Client: The target is the rRNA small subunit methyltransferase F RNA-binding PUA-like domain-containing protein from candidate division WOR-3 bacterium.

Target sequence: MVEKILKEIKNRFGIPEEVFTNWKLVLAGDLWIMSDEAYAFPIKNFSRRGIRLVRVYRDGYKLTTAGIQIFGKYATRNVLEISPEQVEDYLEGKDLFMNSSNVENGQVIVKCGDDYLGSGLYVNGKIKNQLPKGRRWY

Starting nanobody, numbered sequentially along the chain: QVQLVESGGGLVQPGGSLRLSCVDSRSFFSGYIKNWYRQAPGKERELVAALKYGGTAKYADSVKGRFTISRDNAKNTVYLQMRDLKPEDTAVYYCNLYNALLGQESPWGQGTQVTVSS

The predicted pose of the binder on its target:
């Protein structure tokens, strides 16, 4: 199951599976990533041991915001550059309007320059904001 | 435990230069706004420079044209290049990281002392 999830992430974003080899991956509903030290420590609460990398749904997989900020730099597909002006709208939870032809419908990685910010949902020229509620407030 | 480590401070004469460094040991540096603050004795901590998402820099009026904020993502390091230093720049300098996307702020480090005196 972990291998299937990593393959799907590679197929969508081009992130090589090899970038994860120095980490411990734990499937507990969602896919979690943690250091060797955190993995060895006997705490049941995964949010105190590591980072949620991939949310697992009945009909697919989604990289988390934290996953994008750590590993988005390795992506070669479905990465959308936004302008500094658009960053303000994105942080406010607004949808973005784009004429990009280089991304496919579905989840995209949103970046500005060298900053990999988070998730968006691209649908025919529109980026629906995927920031969690409560984190859209500045 | 993850902590910011500031370095590069020291004693310098007026007109001199220093380059401060701040190292973040966390692996997801790209999602953070990078800030430099300073605090002089008896004064409140004040923002000196910020490197916003996409690389846009903002500066306090008192340091514009003299200080430059920059980063090296490969080294998880943010820099403050200080030139034409003045006695009023004497302070402890702190870096601070803020992740607007995750709602997270770094703990304060110990800072690095900058002293400008003749």
């Amino acid at each position: 199951m972990v291998e299937k999830i990593l393959k799907e992430i590679k197929n969508r974003f081009g992130i090589p599976e090899e970038v994860f080899t120095n980490w411990k991956l734990v499937l507990a509903g969602d896919l979690w990533i943690m250091s060797d030290e955190a993995y060895a420590f006997p705490i049941k609460n995964f949010s105190r041991r590591g980072i949620r990398l991939v949310r697992v749904y009945r009909d697919g997989y989604k990289l988390t915001t934290a996953g994008i900020q750590i590993f988005g730099k390795y992506a070669t597909r479905n990465v959308l550059e936004i302008s500094p002006e658009q960053v303000e709208d994105y942080l406010e939870g607004k949808d973005l309007f784009m004429n990009s032809s280089n991304v496919e419908n579905g989840q995209v990685i949103v970046k500005c320059g060298d900053d990999y910010l988070g998730s968006g949902l691209y649908v025919n020229g529109k980026i629906k904001n995927q920031l969690p509620k409560g984190r859209r407030w500045y | 435990q993850v902590q910011l480590v500031e370095s590069g401070g020291g004693l310098v004469q007026p007109g001199g230069s220093l380059r401060l460094s701040c190292v973040d040991s966390r692996s997801f540096f790209s999602g953070y706004i990078k800030n430099w603050y300073r605090q002089a004795p008896g004064k409140e901590r004040e923002l000196v420079a910020a490197l916003k998402y996409g690389g846009t820099a903002k500066y306090a009026d008192s340091v514009k044209g003299r200080f430059t904020i920059s980063r090296d993502n490969a080294k998880n390091t943010v820099y403050l290049q200080m030139r034409d230093l003045k006695p009023e720049d004497t302070a402890v300098y702190y870096c601070n990281l803020y992740n607007a996307l995750l709602g997270q702020e770094s703990p304060w480090g110990q800072g690095t002392q900058v002293t400008v005196s003749s």

Consultant: Every structure and outcome we discuss is inferred by computation, and none is measured.

Client: What happens with Y53F and L102T in the nanobody?

Consultant: The predicted effect is strongly negative, so the starting design stays. In it, Tyr53 of CDR2 lies against the target's Val87, Leu91, Asp115 and Leu117, and Leu102 of CDR3 against its Thr65 and Ala66. The variant removes the tyrosine hydroxyl and makes position 102 smaller and more polar. It cannot be placed reliably on the target, and either change could be responsible.

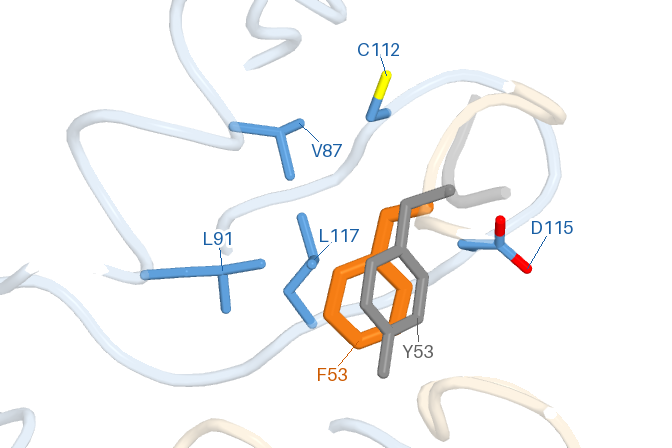
Y53F near target Val87, Leu91, Asp115 and Leu117, with the old side chain gray, the new one orange and target residues blue. These views use one predicted model apiece and draw its polar contacts as dashes; the text counts only contacts that most of the models share.

Client: And Y53F paired with S30I?

Consultant: This scores far below the start, again without a trustworthy complex. Ser30 in CDR1 hydrogen-bonds to the backbone of target Gln69, which an isoleucine side chain cannot do. The shared Y53F is also a suspect, though it is not isolated.

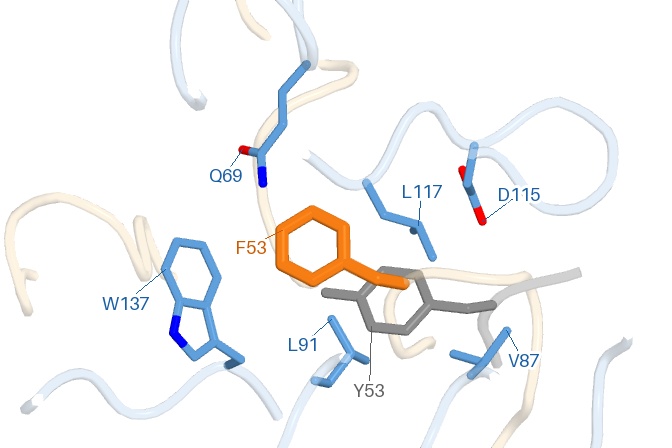
Y53F with target Gln69, Val87, Leu91, Asp115, Leu117 and Trp137.

Client: What about F28Y with L101W?

Consultant: The pair is predicted to be helpful and gives the best design so far. In CDR1, Tyr28 keeps phenylalanine's contacts with target Ile51 and Ile70 and adds Ala66 and Gln69. In CDR3, Leu101 touches the target's Tyr90, Leu91, Leu117 and Leu131. Trp101 gives up Leu91, but extends to target Thr65, Val110 and Gly118 and hydrogen-bonds to the backbone of Ser119.

The indole plausibly fills this largely hydrophobic site better while offering an NH donor. Elsewhere, binder Ala50 and Lys58 meet target Tyr138, and binder Glu105 forms a salt bridge with target Arg135. The credit cannot be divided, and both mutations carry forward.

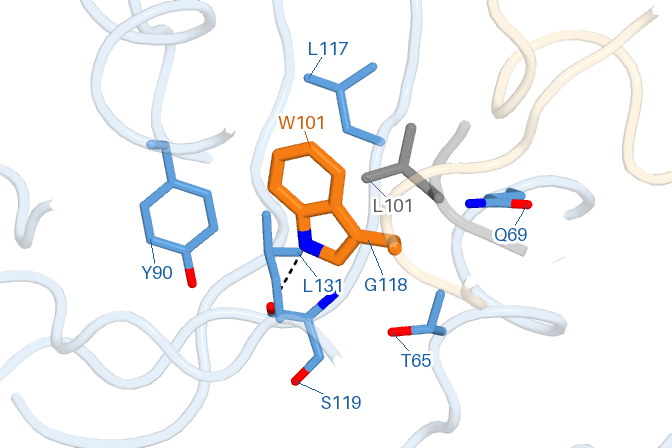
L101W among target Thr65, Tyr90, Leu117, Gly118, Ser119 and Leu131.

Client: How do Y28S and A100I fare on that background?

Consultant: They score far below it and are dropped. Ser28 has no lasting contact where tyrosine covers the patch around target Ile51 and Ile70. Ala100 in CDR3 only grazes target Leu91, Leu131 and Pro132, whereas Ile100 presses on Val87 and Leu91. The nanobody shifts, and its Ser30 loses hydrogen bonds to the target backbone at Gln69 and Tyr116. The missing ring or the added bulk could be what displaces it.

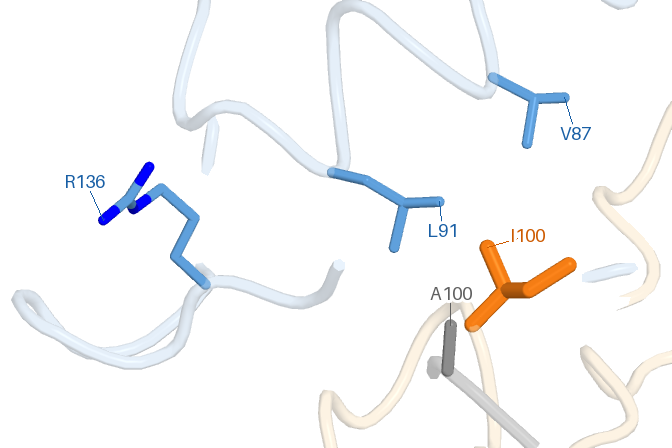
A100I beside target Val87, Leu91 and Arg136.

Client: Suppose Y53F comes with W101L.

Consultant: That is predicted to be very harmful. Phe53 still reaches target Val87, Leu91 and Leu117, so its contacts show no obvious defect. Leu101 keeps target Leu117 and Leu131 and regains Leu91, but loses Thr65, Tyr90, Val110, Gly118 and the Ser119 hydrogen bond. The binder also loses packing around target Tyr138. This suggests the tryptophan matters, although Y53F may contribute.

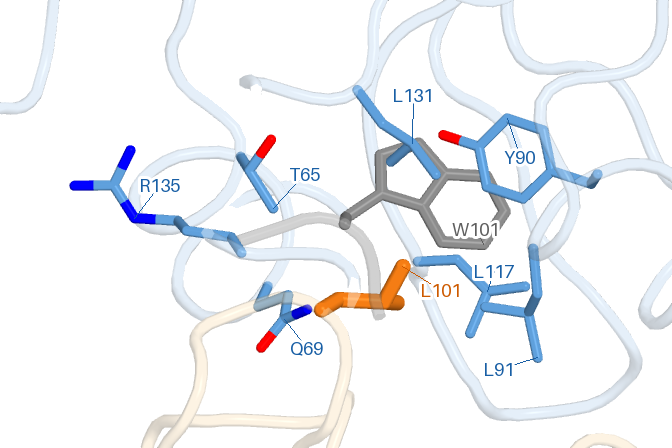
W101L with target Thr65, Tyr90, Leu91, Leu117 and Leu131.

Client: What do K52V and Q104E do?

Consultant: Their predicted effect is positive, and both join the best design so far. Lys52 in CDR2 has a salt bridge with target Glu88 and rests on Tyr138, while Val52 only brushes the surface. However, binder Lys58 now pairs with Glu88, and binder Ile33 meets target Leu91. A salt bridge may thus be expendable when a neighbor can take it over. Position 104 in CDR3 has no steady contact before or after, so contacts do not explain any part it plays.

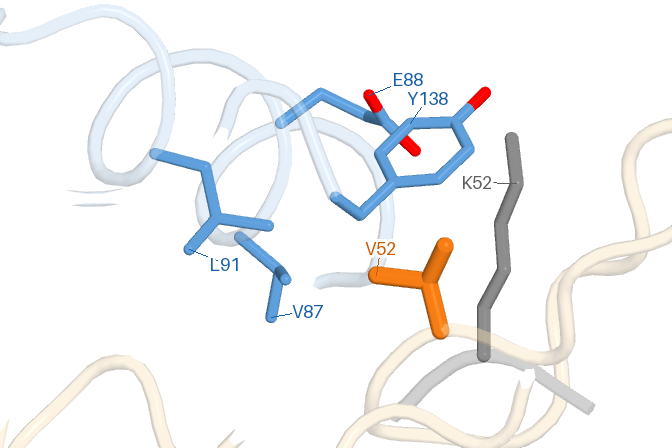
K52V near target Val87, Glu88, Leu91 and Tyr138.

Client: How about Y98D and N99Q in CDR3?

Consultant: The variant scores far below the best design so far. Tyr98 leans on target Arg135, but Asp98 finds no stable partner despite its complementary charge. Asn99 hydrogen-bonds to target Gln69, which Gln99 scarcely touches, perhaps because the extra methylene misplaces its amide. Binder Trp101 also loses target Thr65 and Leu131, though it picks up Ile82.

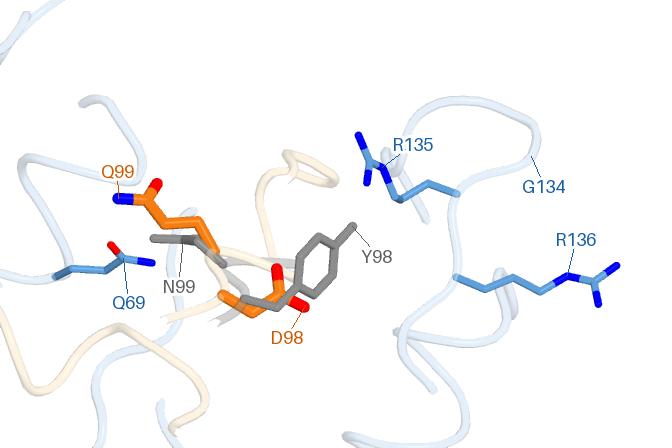
Y98D and N99Q with target Gln69, Gly134, Arg135 and Arg136.

Client: And G31H with A50L?

Consultant: The predicted effect is heavily negative. Gly31 in CDR1 sits just at the edge of target Gln69 and Tyr116, and Ala50 in CDR2 lightly touches target Tyr138. Larger residues might crowd these spots, but with no dependable placement for the variant, that remains a guess.

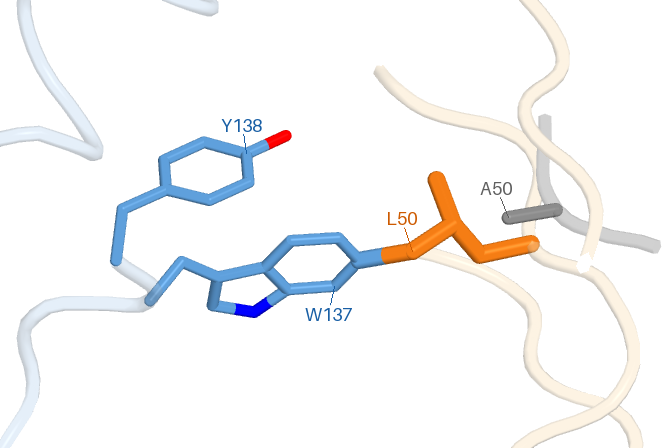
A50L beside target Trp137 and Tyr138.

Client: What comes of Y53N and A100K?

Consultant: Together they are predicted to be very harmful, and no convincing complex emerges. Asn53 lacks the ring that covers target Val87 and Leu117. Lys100 brings a long, charged chain where alanine skims the target's Leu91, Leu131 and Pro132. Both plausibly mismatch their nonpolar surroundings.

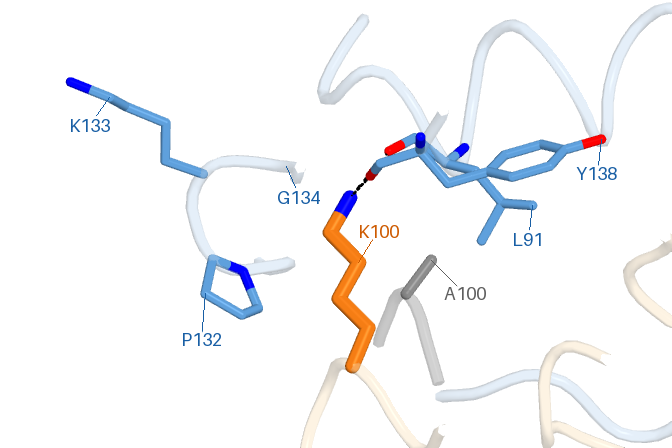
A100K near target Leu91, Pro132, Lys133, Gly134 and Tyr138.

Client: What if W101L accompanies G103Q?

Consultant: It scores far below the best design so far. Gln103 lies against target Arg135, where glycine only grazes Pro132, and the backbone of Leu101 hydrogen-bonds to that arginine too. Yet leucine again forfeits tryptophan's wider packing and its bond to target Ser119, while binder Tyr98 leaves Arg135. The new contacts apparently cannot make up for those losses.

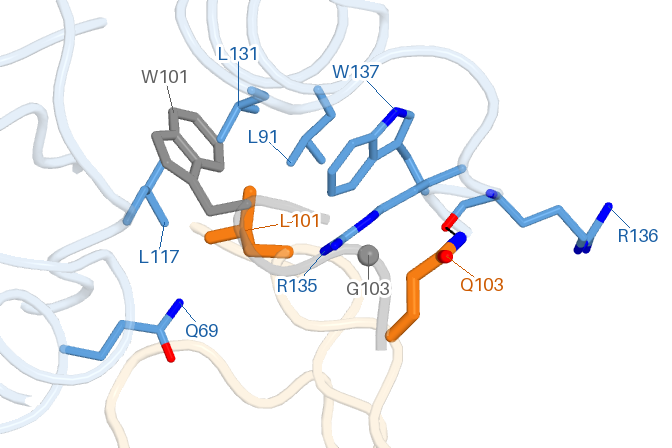
W101L and G103Q with target Leu91, Leu117, Leu131 and Arg135.

Client: How do Y32F and Y98K compare?

Consultant: They score above the best design so far, and both are kept. Position 98 trades tyrosine's contact with target Arg135 for lysine's hydrogen bond to the Arg136 backbone and packing against Trp137. Lysine may suit this target loop because it combines a flexible hydrocarbon stem with a donor at its tip, both of which aspartate lacks.

Binder Asn35 also gains a bond to the backbone of target Trp137 and touches Tyr138, while binder Ala100 settles against target Leu131. Position 32 in CDR1 makes no steady contact with either ring, though an indirect contribution is possible.

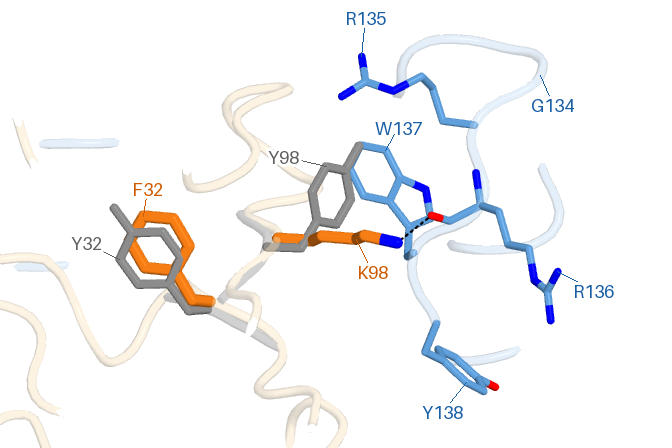
Y98K and Y32F with the target loop from Gly134 to Tyr138.

Client: What about Y53W and L102I?

Consultant: The predicted effect is sharply negative, and the direct contacts do not explain it. Trp53 retains target Val87 and Leu117 and adds Leu91 and Asp115, while Ile102 touches target Thr65 and Ala66 just as leucine does. However, binder Ala100 and Trp101 both lose target Leu131, so the altered shapes may unseat CDR3.

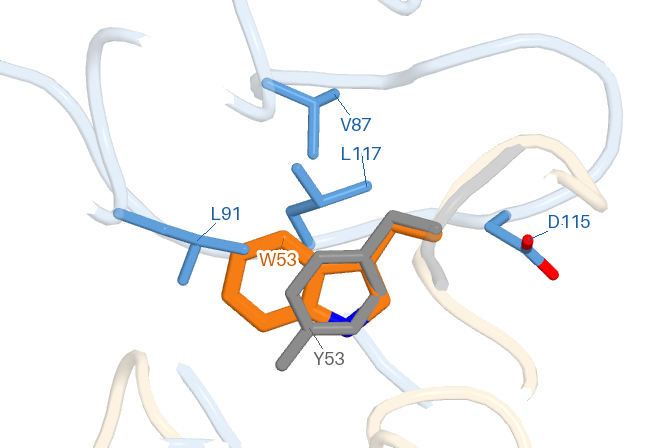
Y53W against target Val87, Leu91, Asp115 and Leu117.

Client: And Y53K with T56I?

Consultant: This CDR2 pair is predicted to be very harmful, leaving the binding arrangement uncertain. Lys53 replaces the ring on target Val87 and Leu117 with a flexible, charged chain, probably a poor substitute even with target Asp115 nearby. Thr56 has only a glancing contact with target Pro84, but its mutation cannot be cleared of blame.

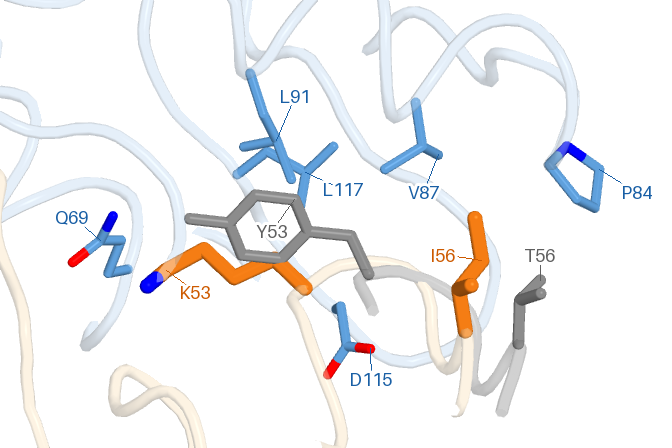
Y53K and T56I near target Pro84, Val87, Asp115 and Leu117.

Client: Where do I33F and V52A land?

Consultant: They score far below the best design so far. Ile33 in CDR1 spans target Leu91, Trp137 and Tyr138, but Phe33 keeps only Leu91. Val52 by now rests on target Tyr138, a contact the shorter alanine loses. Binder Asn35 also loses its bond to target Trp137. All these exchanged side chains are hydrophobic, which suggests that shape matters in holding the target's terminal loop.

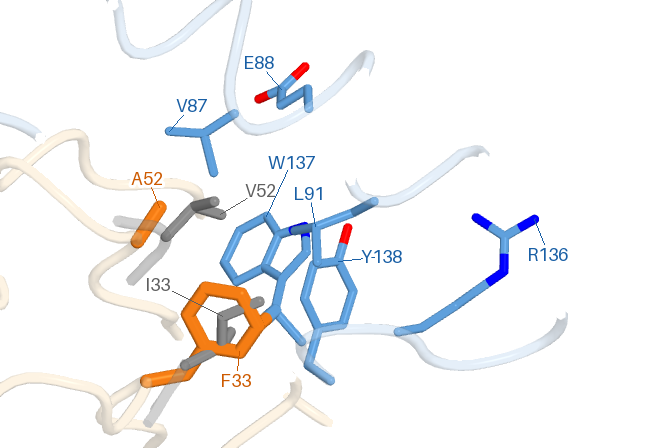
I33F and V52A with target Val87, Leu91, Trp137 and Tyr138.

Client: What is the outcome for N35L and N99H?

Consultant: Their predicted effect is strongly negative, with no reliable structure of the complex. Asn35 bonds to the backbone of target Trp137, and Asn99 to target Gln69. Leucine has no side-chain group for such a bond, and histidine presents its polar atoms differently, so both links are probably at risk.

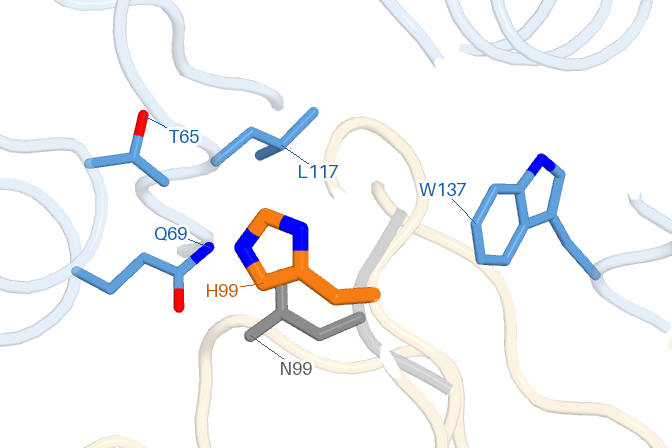
N99H, laid onto the earlier design's pose, near target Thr65, Gln69, Leu117 and Trp137.

Client: And K58F with N99F?

Consultant: These are also predicted to be highly harmful, and the variant has no well-defined position on the target. Lys58 in CDR2 pairs with target Glu88 and lies along Tyr138. Phenylalanine cannot supply that salt bridge, and binder position 52 no longer has a lysine to stand in. At 99, it removes the amide that bonds to target Gln69.

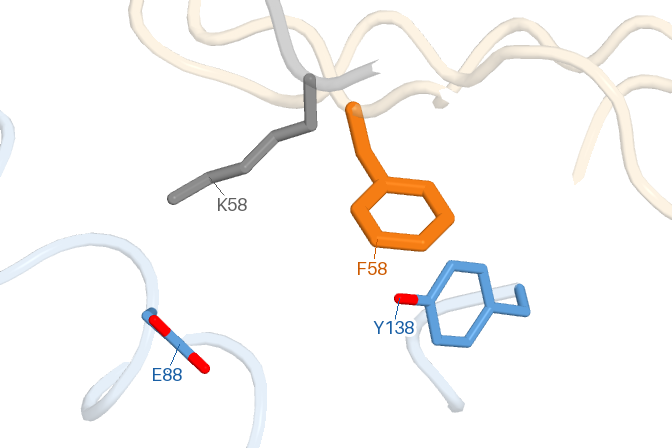
K58F beside target Glu88 and Tyr138.

Client: What happens with G31L and W101F?

Consultant: The variant scores far below the best design so far. Leu31 makes fuller contact with target Gln69 than glycine does, but binder Ser30 loses its bond there and binder Tyr28 leaves target Ile51. Phe101 keeps target Tyr90, Leu117 and Leu131 while losing Thr65, Val110, Gly118 and Ser119, including the hydrogen bond. As with leucine, the smaller size and missing NH offer a likely explanation.

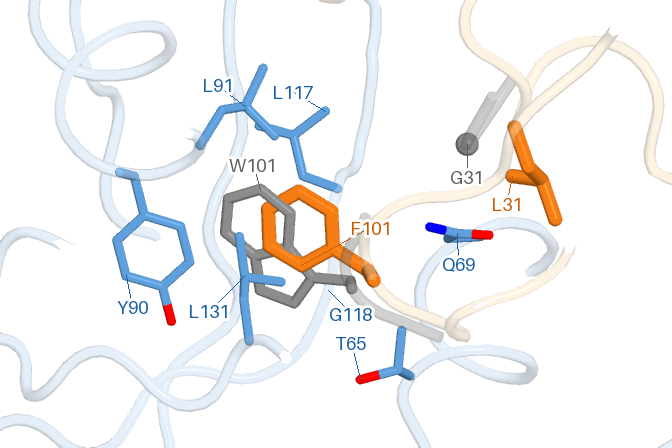
W101F and G31L among target Thr65, Gln69, Tyr90, Leu117 and Leu131.

Client: Which design is best overall?

Consultant: The one carrying F28Y, Y32F, K52V, Y98K, L101W and Q104E. It scores far above the start, and its interface is predicted with confidence.

Final sequence: QVQLVESGGGLVQPGGSLRLSCVDSRSYFSGFIKNWYRQAPGKERELVAALVYGGTAKYADSVKGRFTISRDNAKNTVYLQMRDLKPEDTAVYYCNLKNAWLGEESPWGQGTQVTVSS

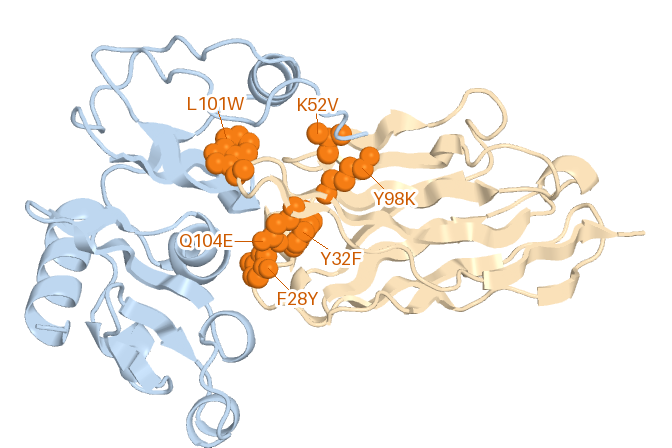
The whole final complex, with the target pale blue, the binder pale orange and side chains that differ from the start as orange spheres.

Client: What does this target want from a binder?

Consultant: The predictions favor tryptophan at binder position 101, filling the site around target Tyr90, Val110, Leu117 and Leu131 and bonding to the Ser119 backbone. Around it, they favor Tyr28 on target Ile51 and Ile70, Tyr53 on target Val87 and Leu117, and Leu102 on target Thr65 and Ala66.

The target's loop from Arg135 to Tyr138 is held by the binder's compact aliphatic Ile33, Ala50 and Val52, with hydrogen bonds from Asn35, Lys98 and the Gly103 backbone. Binder Ser30 and Asn99 supply short polar side chains for target Gln69. Positive charges at binder Lys58 and framework Arg71 meet target Glu88 and Asp115, respectively.

Because the mutations come in pairs, single-position preferences remain inferences. With that caution, the predictions argue against shrinking binder residues 28 or 101, replacing Tyr53 or Asn99 even with close relatives, adding bulk at 31, 50 or 100, or trading the polar contacts at 30, 35 and 58 for hydrophobic side chains.